# Exploring a minibinder for archaeal ribosomal protein eL33

The target was eL33, a protein of the large ribosomal subunit in Archaea.

Target sequence: MKARITNFRGSRRIKTGNQMILEIEGIDSKEKAEKIIGKTVSWTAPGKKKTTIKGKVSAVHGNSGAVRAVFEKGLPGQAIGQEVKIE

Starting design, a helical minibinder of 94 residues: ESEEERRLRRLVLKYMEMAVEEYRKGNMNRFYIVLDKNQNYFKKVAKKVEGASDRFYRIMDRLERALDRDESDEEVLRRMERVKNYQLKILKKL

The two are predicted to dock like this:
Amino acid sequence: MKARITNFRGSRRIKTGNQMILEIEGIDSKEKAEKIIGKTVSWTAPGKKKTTIKGKVSAVHGNSGAVRAVFEKGLPGQAIGQEVKIE
Amino acid sequence: ESEEERRLRRLVLKYMEMAVEEYRKGNMNRFYIVLDKNQNYFKKVAKKVEGASDRFYRIMDRLERALDRDESDEEVLRRMERVKNYQLKILKKL
């Protein structure tokens, strides 16, 4: 399924950049989003090297179907607005 | 009270205490991970009480906004206490 990175999560004191807010295509309620918790998420950096950073959906974010994900490594700011795959 | 309900009560309280501890230490990555575990365990309790899930997510959203806006530690800890008190209220209804 497809999702989009909307923002980094957290306060100015979090510096790792590996926790993100995602919006999932077709998921518009917290009840639907709850079924996604624990699934693997993959972001592939643009360019020749095709570096992929994986993570997991950790929790529901809000009432409208957004989720939180914890990635294995920090993501660059350019990842905001980009697609990720959830499996 | 069933064994599952006793287990959920312990886990909810455990992860809320851990979240406060990690926040006070400044361990923000662990804080968010533990906060999410607390939320995930509590949602199982909230499903058993009418209206509790929607209210809980609104209270959590207020905490999340306070964190995103870098409100004072005193204000954030006050909002975490509000989450804990609501969780305790709902746990008593089981």

The site on the target combined an arginine-rich loop (R9 to T16), a strand surface including S58, A59, V60 and R68, and a helical edge bearing K30, E31 and E34. The binder faced it mainly with helices 2 and 3.

All structures and binding outcomes here were computed, not measured. Each mutant was built on the best design so far, called the template, and compared with it. Mutated positions always belong to the binder.

## 1. Positions 32, 39, 53 and 57

Applied to the starting template, Y to W at position 32, Q to I at 39, S to W at 53 and Y to M at 57 were predicted to strongly disfavor binding. Binder Y32 had rested against target R9, G10 and I14, while Q39 and Y57 hydrogen-bonded to target R68 and E34, respectively. The mutant could not be placed reliably, so lost hydrogen bonds and added bulk were only possible explanations.

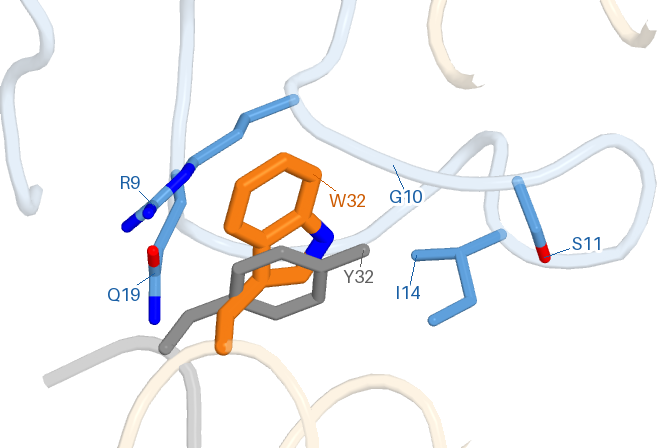
Y to W at position 32 beside target R9, G10, S11 and I14, with the old side chain gray, the new one orange and target residues blue. Each close-up shows one of several predicted models, with close polar atoms joined by dashes; the text goes by what most predictions agree on, which may be fewer bonds.

## 2. Position 76

The predicted effect on affinity of V to I at position 76 was beneficial. On helix 4, valine had made no lasting target contact, whereas the longer isoleucine just reached target R13. That arginine gained contacts with binder L67 and D70 but lost its packing with Y23, suggesting an indirect benefit from rearrangement around the target loop. This mutant became the template.

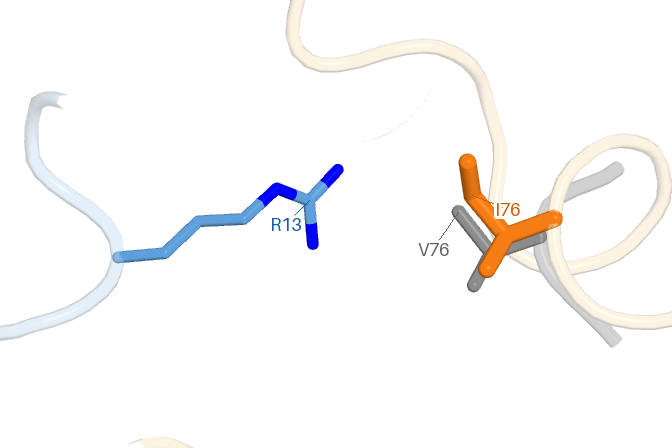
V to I at position 76, with target R13.

## 3. Positions 32, 39, 57 and 67

Think of Y to S at position 32, Q to F at 39, Y to Q at 57 and L to W at 67 as a large predicted downgrade to binding. Serine removed the ring that had lain against the target loop, and phenylalanine could not reproduce Q39's hydrogen bonds to target V60 and R68. No dependable complex emerged, and no single mutation could be blamed.

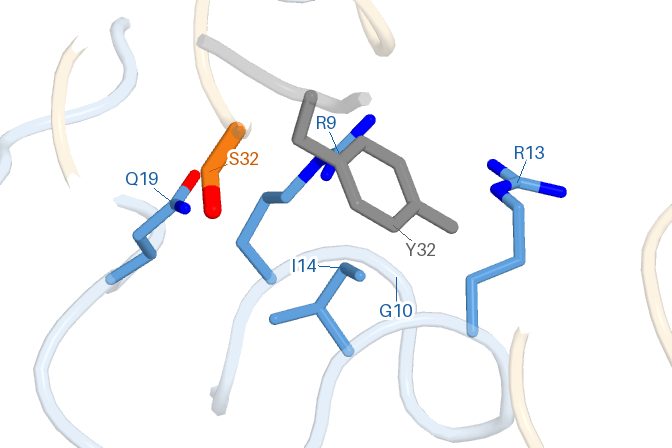
Y to S at position 32, with target R9, G10, R13 and I14.

## 4. Positions 32, 33, 36 and 54

Together, Y to I at position 32, I to Y at 33, D to E at 36 and D to E at 54 strongly disfavored modelled binding. Binder D36 had formed salt bridges with target R9 and R68, and D54 with target K30. Glutamate keeps the charge but carries it farther out, which may have spoiled the fit. The mutant's placement was uncertain, however, and Y32's ring had also gone.

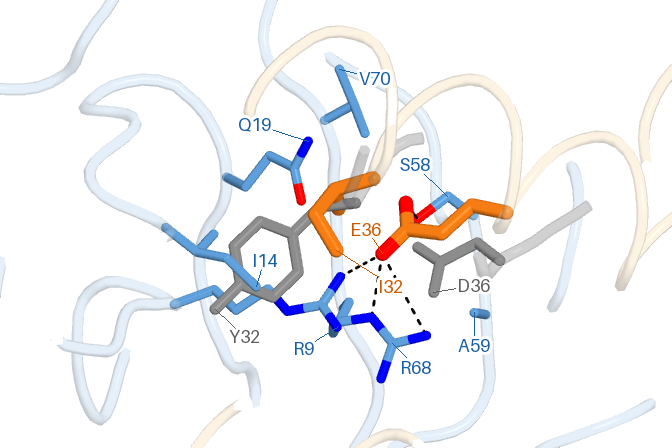
D to E at position 36 and Y to I at 32, with target R9, I14, S58 and R68.

## 5. Positions 1, 30, 42 and 50

The expected effect on affinity of E to M at position 1, R to E at 30, F to M at 42 and E to P at 50 was highly beneficial. None of these positions held a stable target contact before or after, so contacts did not explain the gain. Proline might have stiffened the loop between helices 2 and 3, but it was not tested alone. All four mutations entered the template.

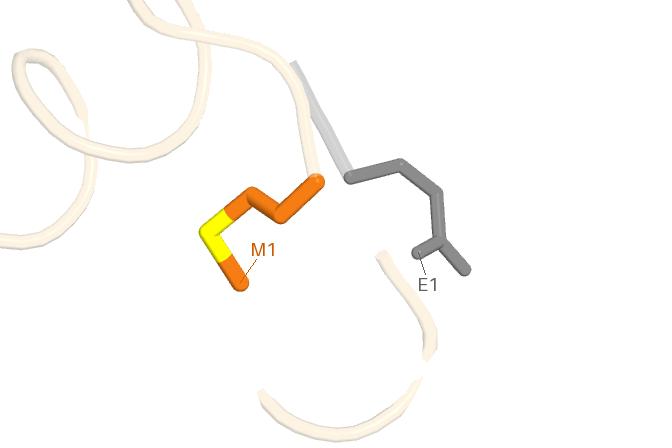
E to M at position 1, with no target residue near enough to draw.

## 6. Positions 33, 43, 47 and 67

I to N at position 33, K to Y at 43, K to N at 47 and L to E at 67 amounted to a predicted downgrade. N33 gained a hydrogen bond to target Q19, and E67 a salt bridge to target R13. Meanwhile, target E34 lost its salt bridge with binder K47 and its hydrogen bond with Y57. Those losses may have outweighed the new polar contacts.

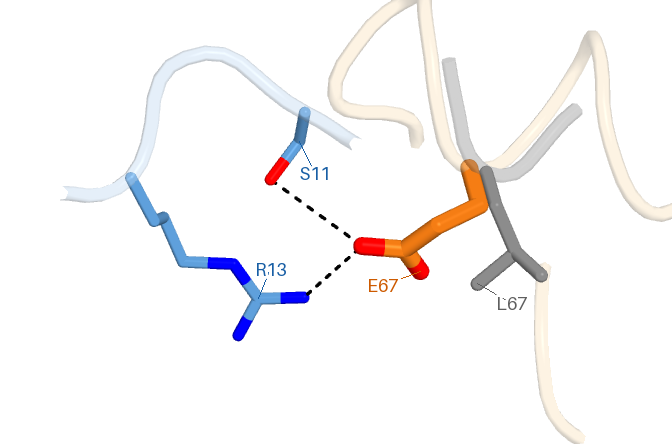
L to E at position 67, with target S11 and R13.

## 7. Position 43

Applied to the template, K to A at position 43 was predicted to favor binding. This helix 2 lysine had leaned on target E34, which alanine only grazed, and binder L67 also lost its contacts with target R13. The contacts offered no clear reason for the gain, though alanine's preference for helices may have helped. The mutation was carried forward.

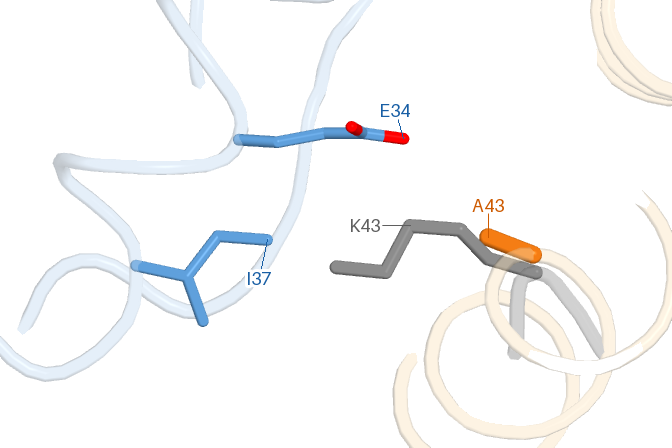
K to A at position 43, with target E34 and I37.

## 8. Positions 1, 33, 46 and 50

The computed effect on affinity of M to E at position 1, I to T at 33, A to V at 46 and P to E at 50 was detrimental. Position 33 still brushed target Q19 and the others stayed out of steady contact, so the interface explained little. Undoing two mutations from mutant 5 may have mattered, as may placing beta-branched threonine and valine, both modest helix formers, in helix 2.

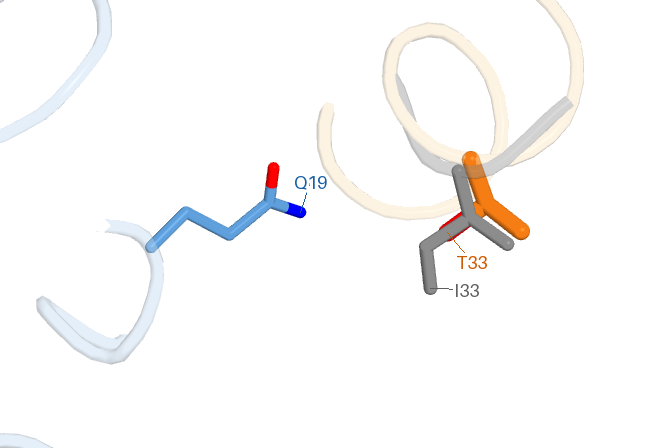
I to T at position 33, with target Q19.

## 9. Position 36

Think of D to F at position 36 as a large downgrade to predicted binding. From the middle of helix 2, aspartate had paired with target R9 and R68, hydrogen-bonded to S58 and sat against A59. Phenylalanine offered neither charge nor hydrogen bonding, and no reliable bound arrangement was found. This single mutation suggested that the spot needed a small, acidic side chain.

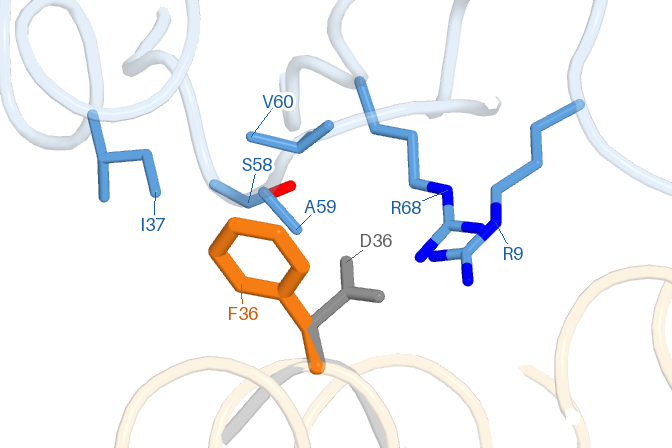
D to F at position 36, overlaid on the earlier design's pose, with target R9, S58, A59 and R68.

## 10. Position 64

On its own, E to Y at position 64 was predicted to strongly disfavor binding. From helix 3, glutamate had formed salt bridges with target R9 and R68 and lain against H61. Tyrosine still hydrogen-bonded to both arginines but carried no charge, suggesting that neutral hydrogen bonds were a poor substitute in this positive patch.

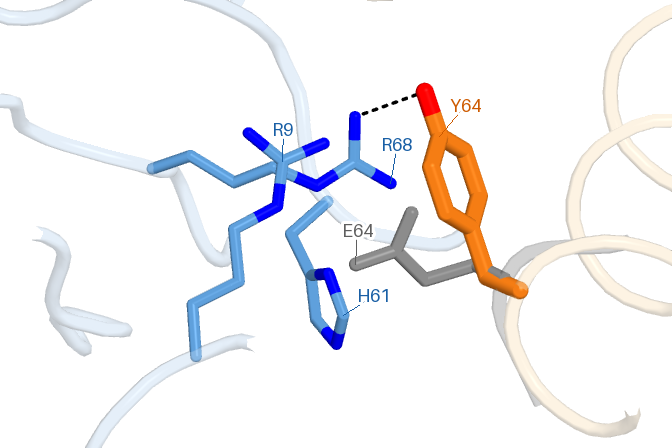
E to Y at position 64, with target R9, H61 and R68.

## 11. Positions 28, 33, 40 and 73

The predicted effect on affinity of M to V at position 28, I to M at 33, N to E at 40 and D to E at 73 was severely detrimental. Position 28 shifted from target R13 to I14, position 40 lost its hydrogen bond to the target S58 backbone, and position 73 lost its salt bridge to R13. Binder N29 and D36 also lost hydrogen bonds, so the damage may have been cumulative.

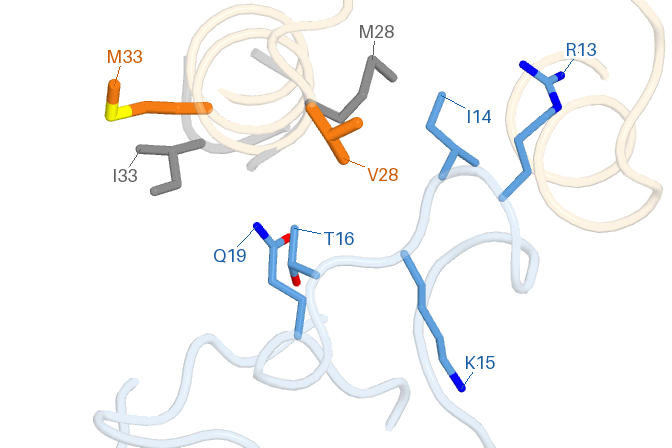
M to V at position 28 and I to M at 33, with target R13, I14, T16 and Q19.

## 12. Positions 38, 50, 60 and 76

N to H at position 38, P to E at 50, M to F at 60 and I to V at 76 made for an expected downgrade to binding. None steadily touched the target in either design, leaving no direct explanation. The mutant did reverse the helpful mutation at 76 and, like mutant 8, removed P50, but neither reversal was isolated.

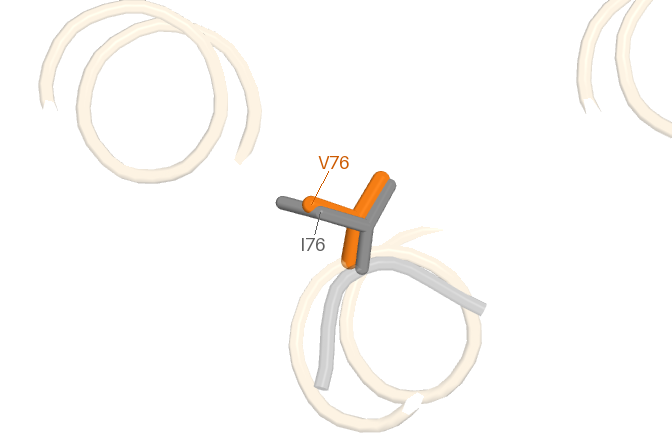
I to V at position 76, with no target residue within drawing range.

## 13. Position 35

Applied to the template, L to F at position 35 was predicted to be roughly binding-neutral. This helix 2 leucine had skimmed target R9, and phenylalanine skimmed both R9 and R68. The position apparently had room for a ring but gained little from it, and the template kept leucine.

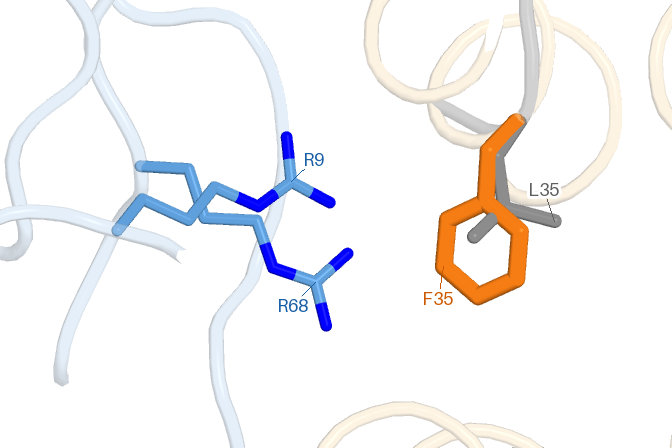
L to F at position 35, with target R9 and R68.

## 14. Position 39

The modelled effect on affinity of Q to E at position 39 was detrimental. On helix 2, glutamine had hydrogen-bonded to target R68 and the V60 backbone. Glutamate formed a salt bridge with R68 but lost the backbone bond, probably because a carboxylate, unlike an amide, cannot donate a hydrogen bond. The added charge apparently did not compensate.

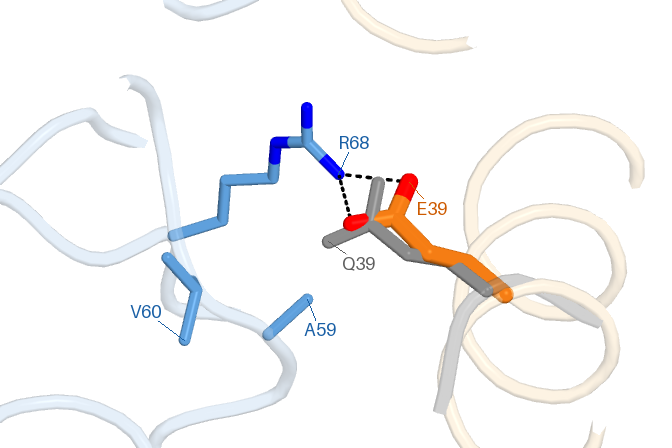
Q to E at position 39, with target A59, V60 and R68.

## 15. Position 40

Think of N to I at position 40 as a large predicted downgrade. This helix 2 asparagine had hydrogen-bonded to the backbone of target S58, whereas isoleucine settled against target I37. Hydrophobic contact seemingly could not replace that bond, which glutamate had also failed to make in mutant 11.

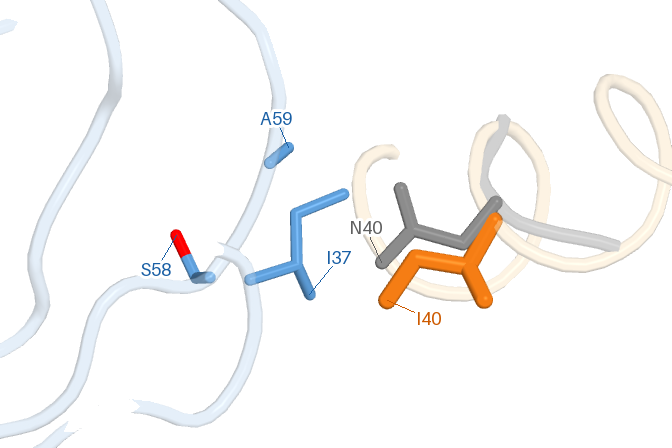
N to I at position 40, with target I37, S58 and A59.

## 16. Positions 29, 36, 58 and 64

Together, N to L at position 29, D to E at 36, R to L at 58 and E to Q at 64 strongly disfavored predicted binding. Binder N29 had hydrogen-bonded to target T16, while D36 and E64 shared target R9 and R68. Lengthening one acid and neutralizing the other plausibly disrupted that network, but the complex was too uncertain to show it.

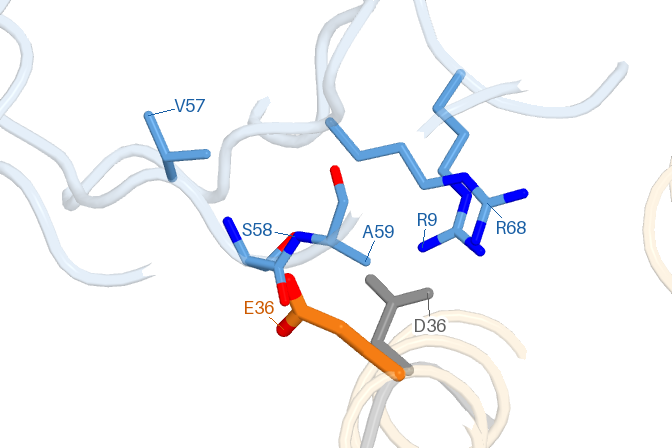
D to E at position 36, overlaid on the earlier design's pose, with target R9, S58, A59 and R68.

## 17. Positions 19, 28, 39 and 61

The expected effect on affinity of A to L at position 19, M to K at 28, Q to E at 39 and D to S at 61 was severely detrimental. E39 again traded the bond to target V60 for a salt bridge, and K28 brought positive charge to the arginine-rich loop, contacting target I14 instead of R13. Binder Y32 and Y57 also lost some packing. The drop exceeded that of mutant 14, suggesting that the other mutations added to the cost.

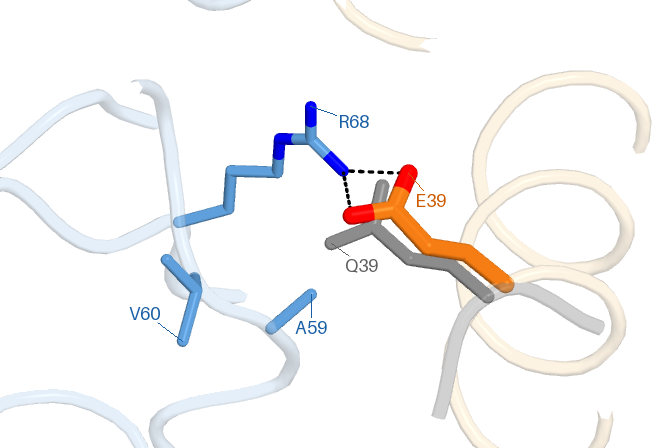
Q to E at position 39, beside target A59, V60 and R68.

## The best design and what the target wants

The best design was mutant 7, with a confidently modelled interface and far better predicted binding than the start. It carried E to M at position 1, R to E at 30, F to M at 42, K to A at 43, E to P at 50 and V to I at 76.

Final sequence: MSEEERRLRRLVLKYMEMAVEEYRKGNMNEFYIVLDKNQNYMAKVAKKVPGASDRFYRIMDRLERALDRDESDEEILRRMERVKNYQLKILKKL

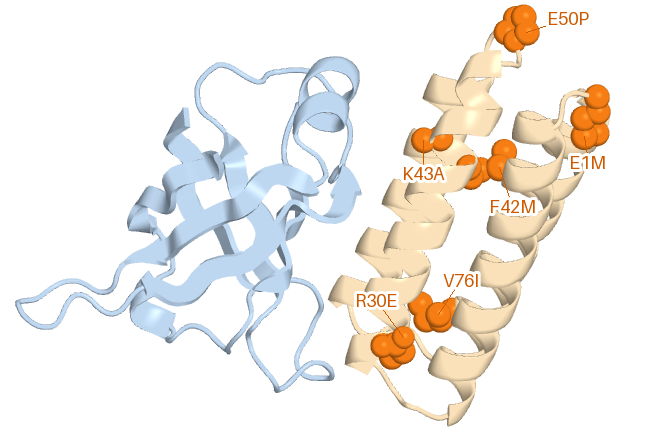
The final complex, with the target pale blue, the binder pale orange and side chains that differ from the start as orange spheres.

The predictions favored acidic side chains at binder D36 and E64, facing target R9 and R68, and neutral amides at Q39 and N40, hydrogen-bonding to the target backbone at V60 and S58. Single mutations supported each of these choices.

Less directly, the predictions favored keeping the binder's aromatic Y32 and Y57, M28 and polar N29 beside the target loop, and the complementary charges of K47, D54 and D73 opposite target E34, K30 and R13. These were only ever mutated in groups.

They argued against aromatic replacements for the central acids, and against hydrophobic or acidic replacements for the amides, even when new contacts appeared. The predicted gains came from the rim of the interface or beyond it, with the polar center left intact.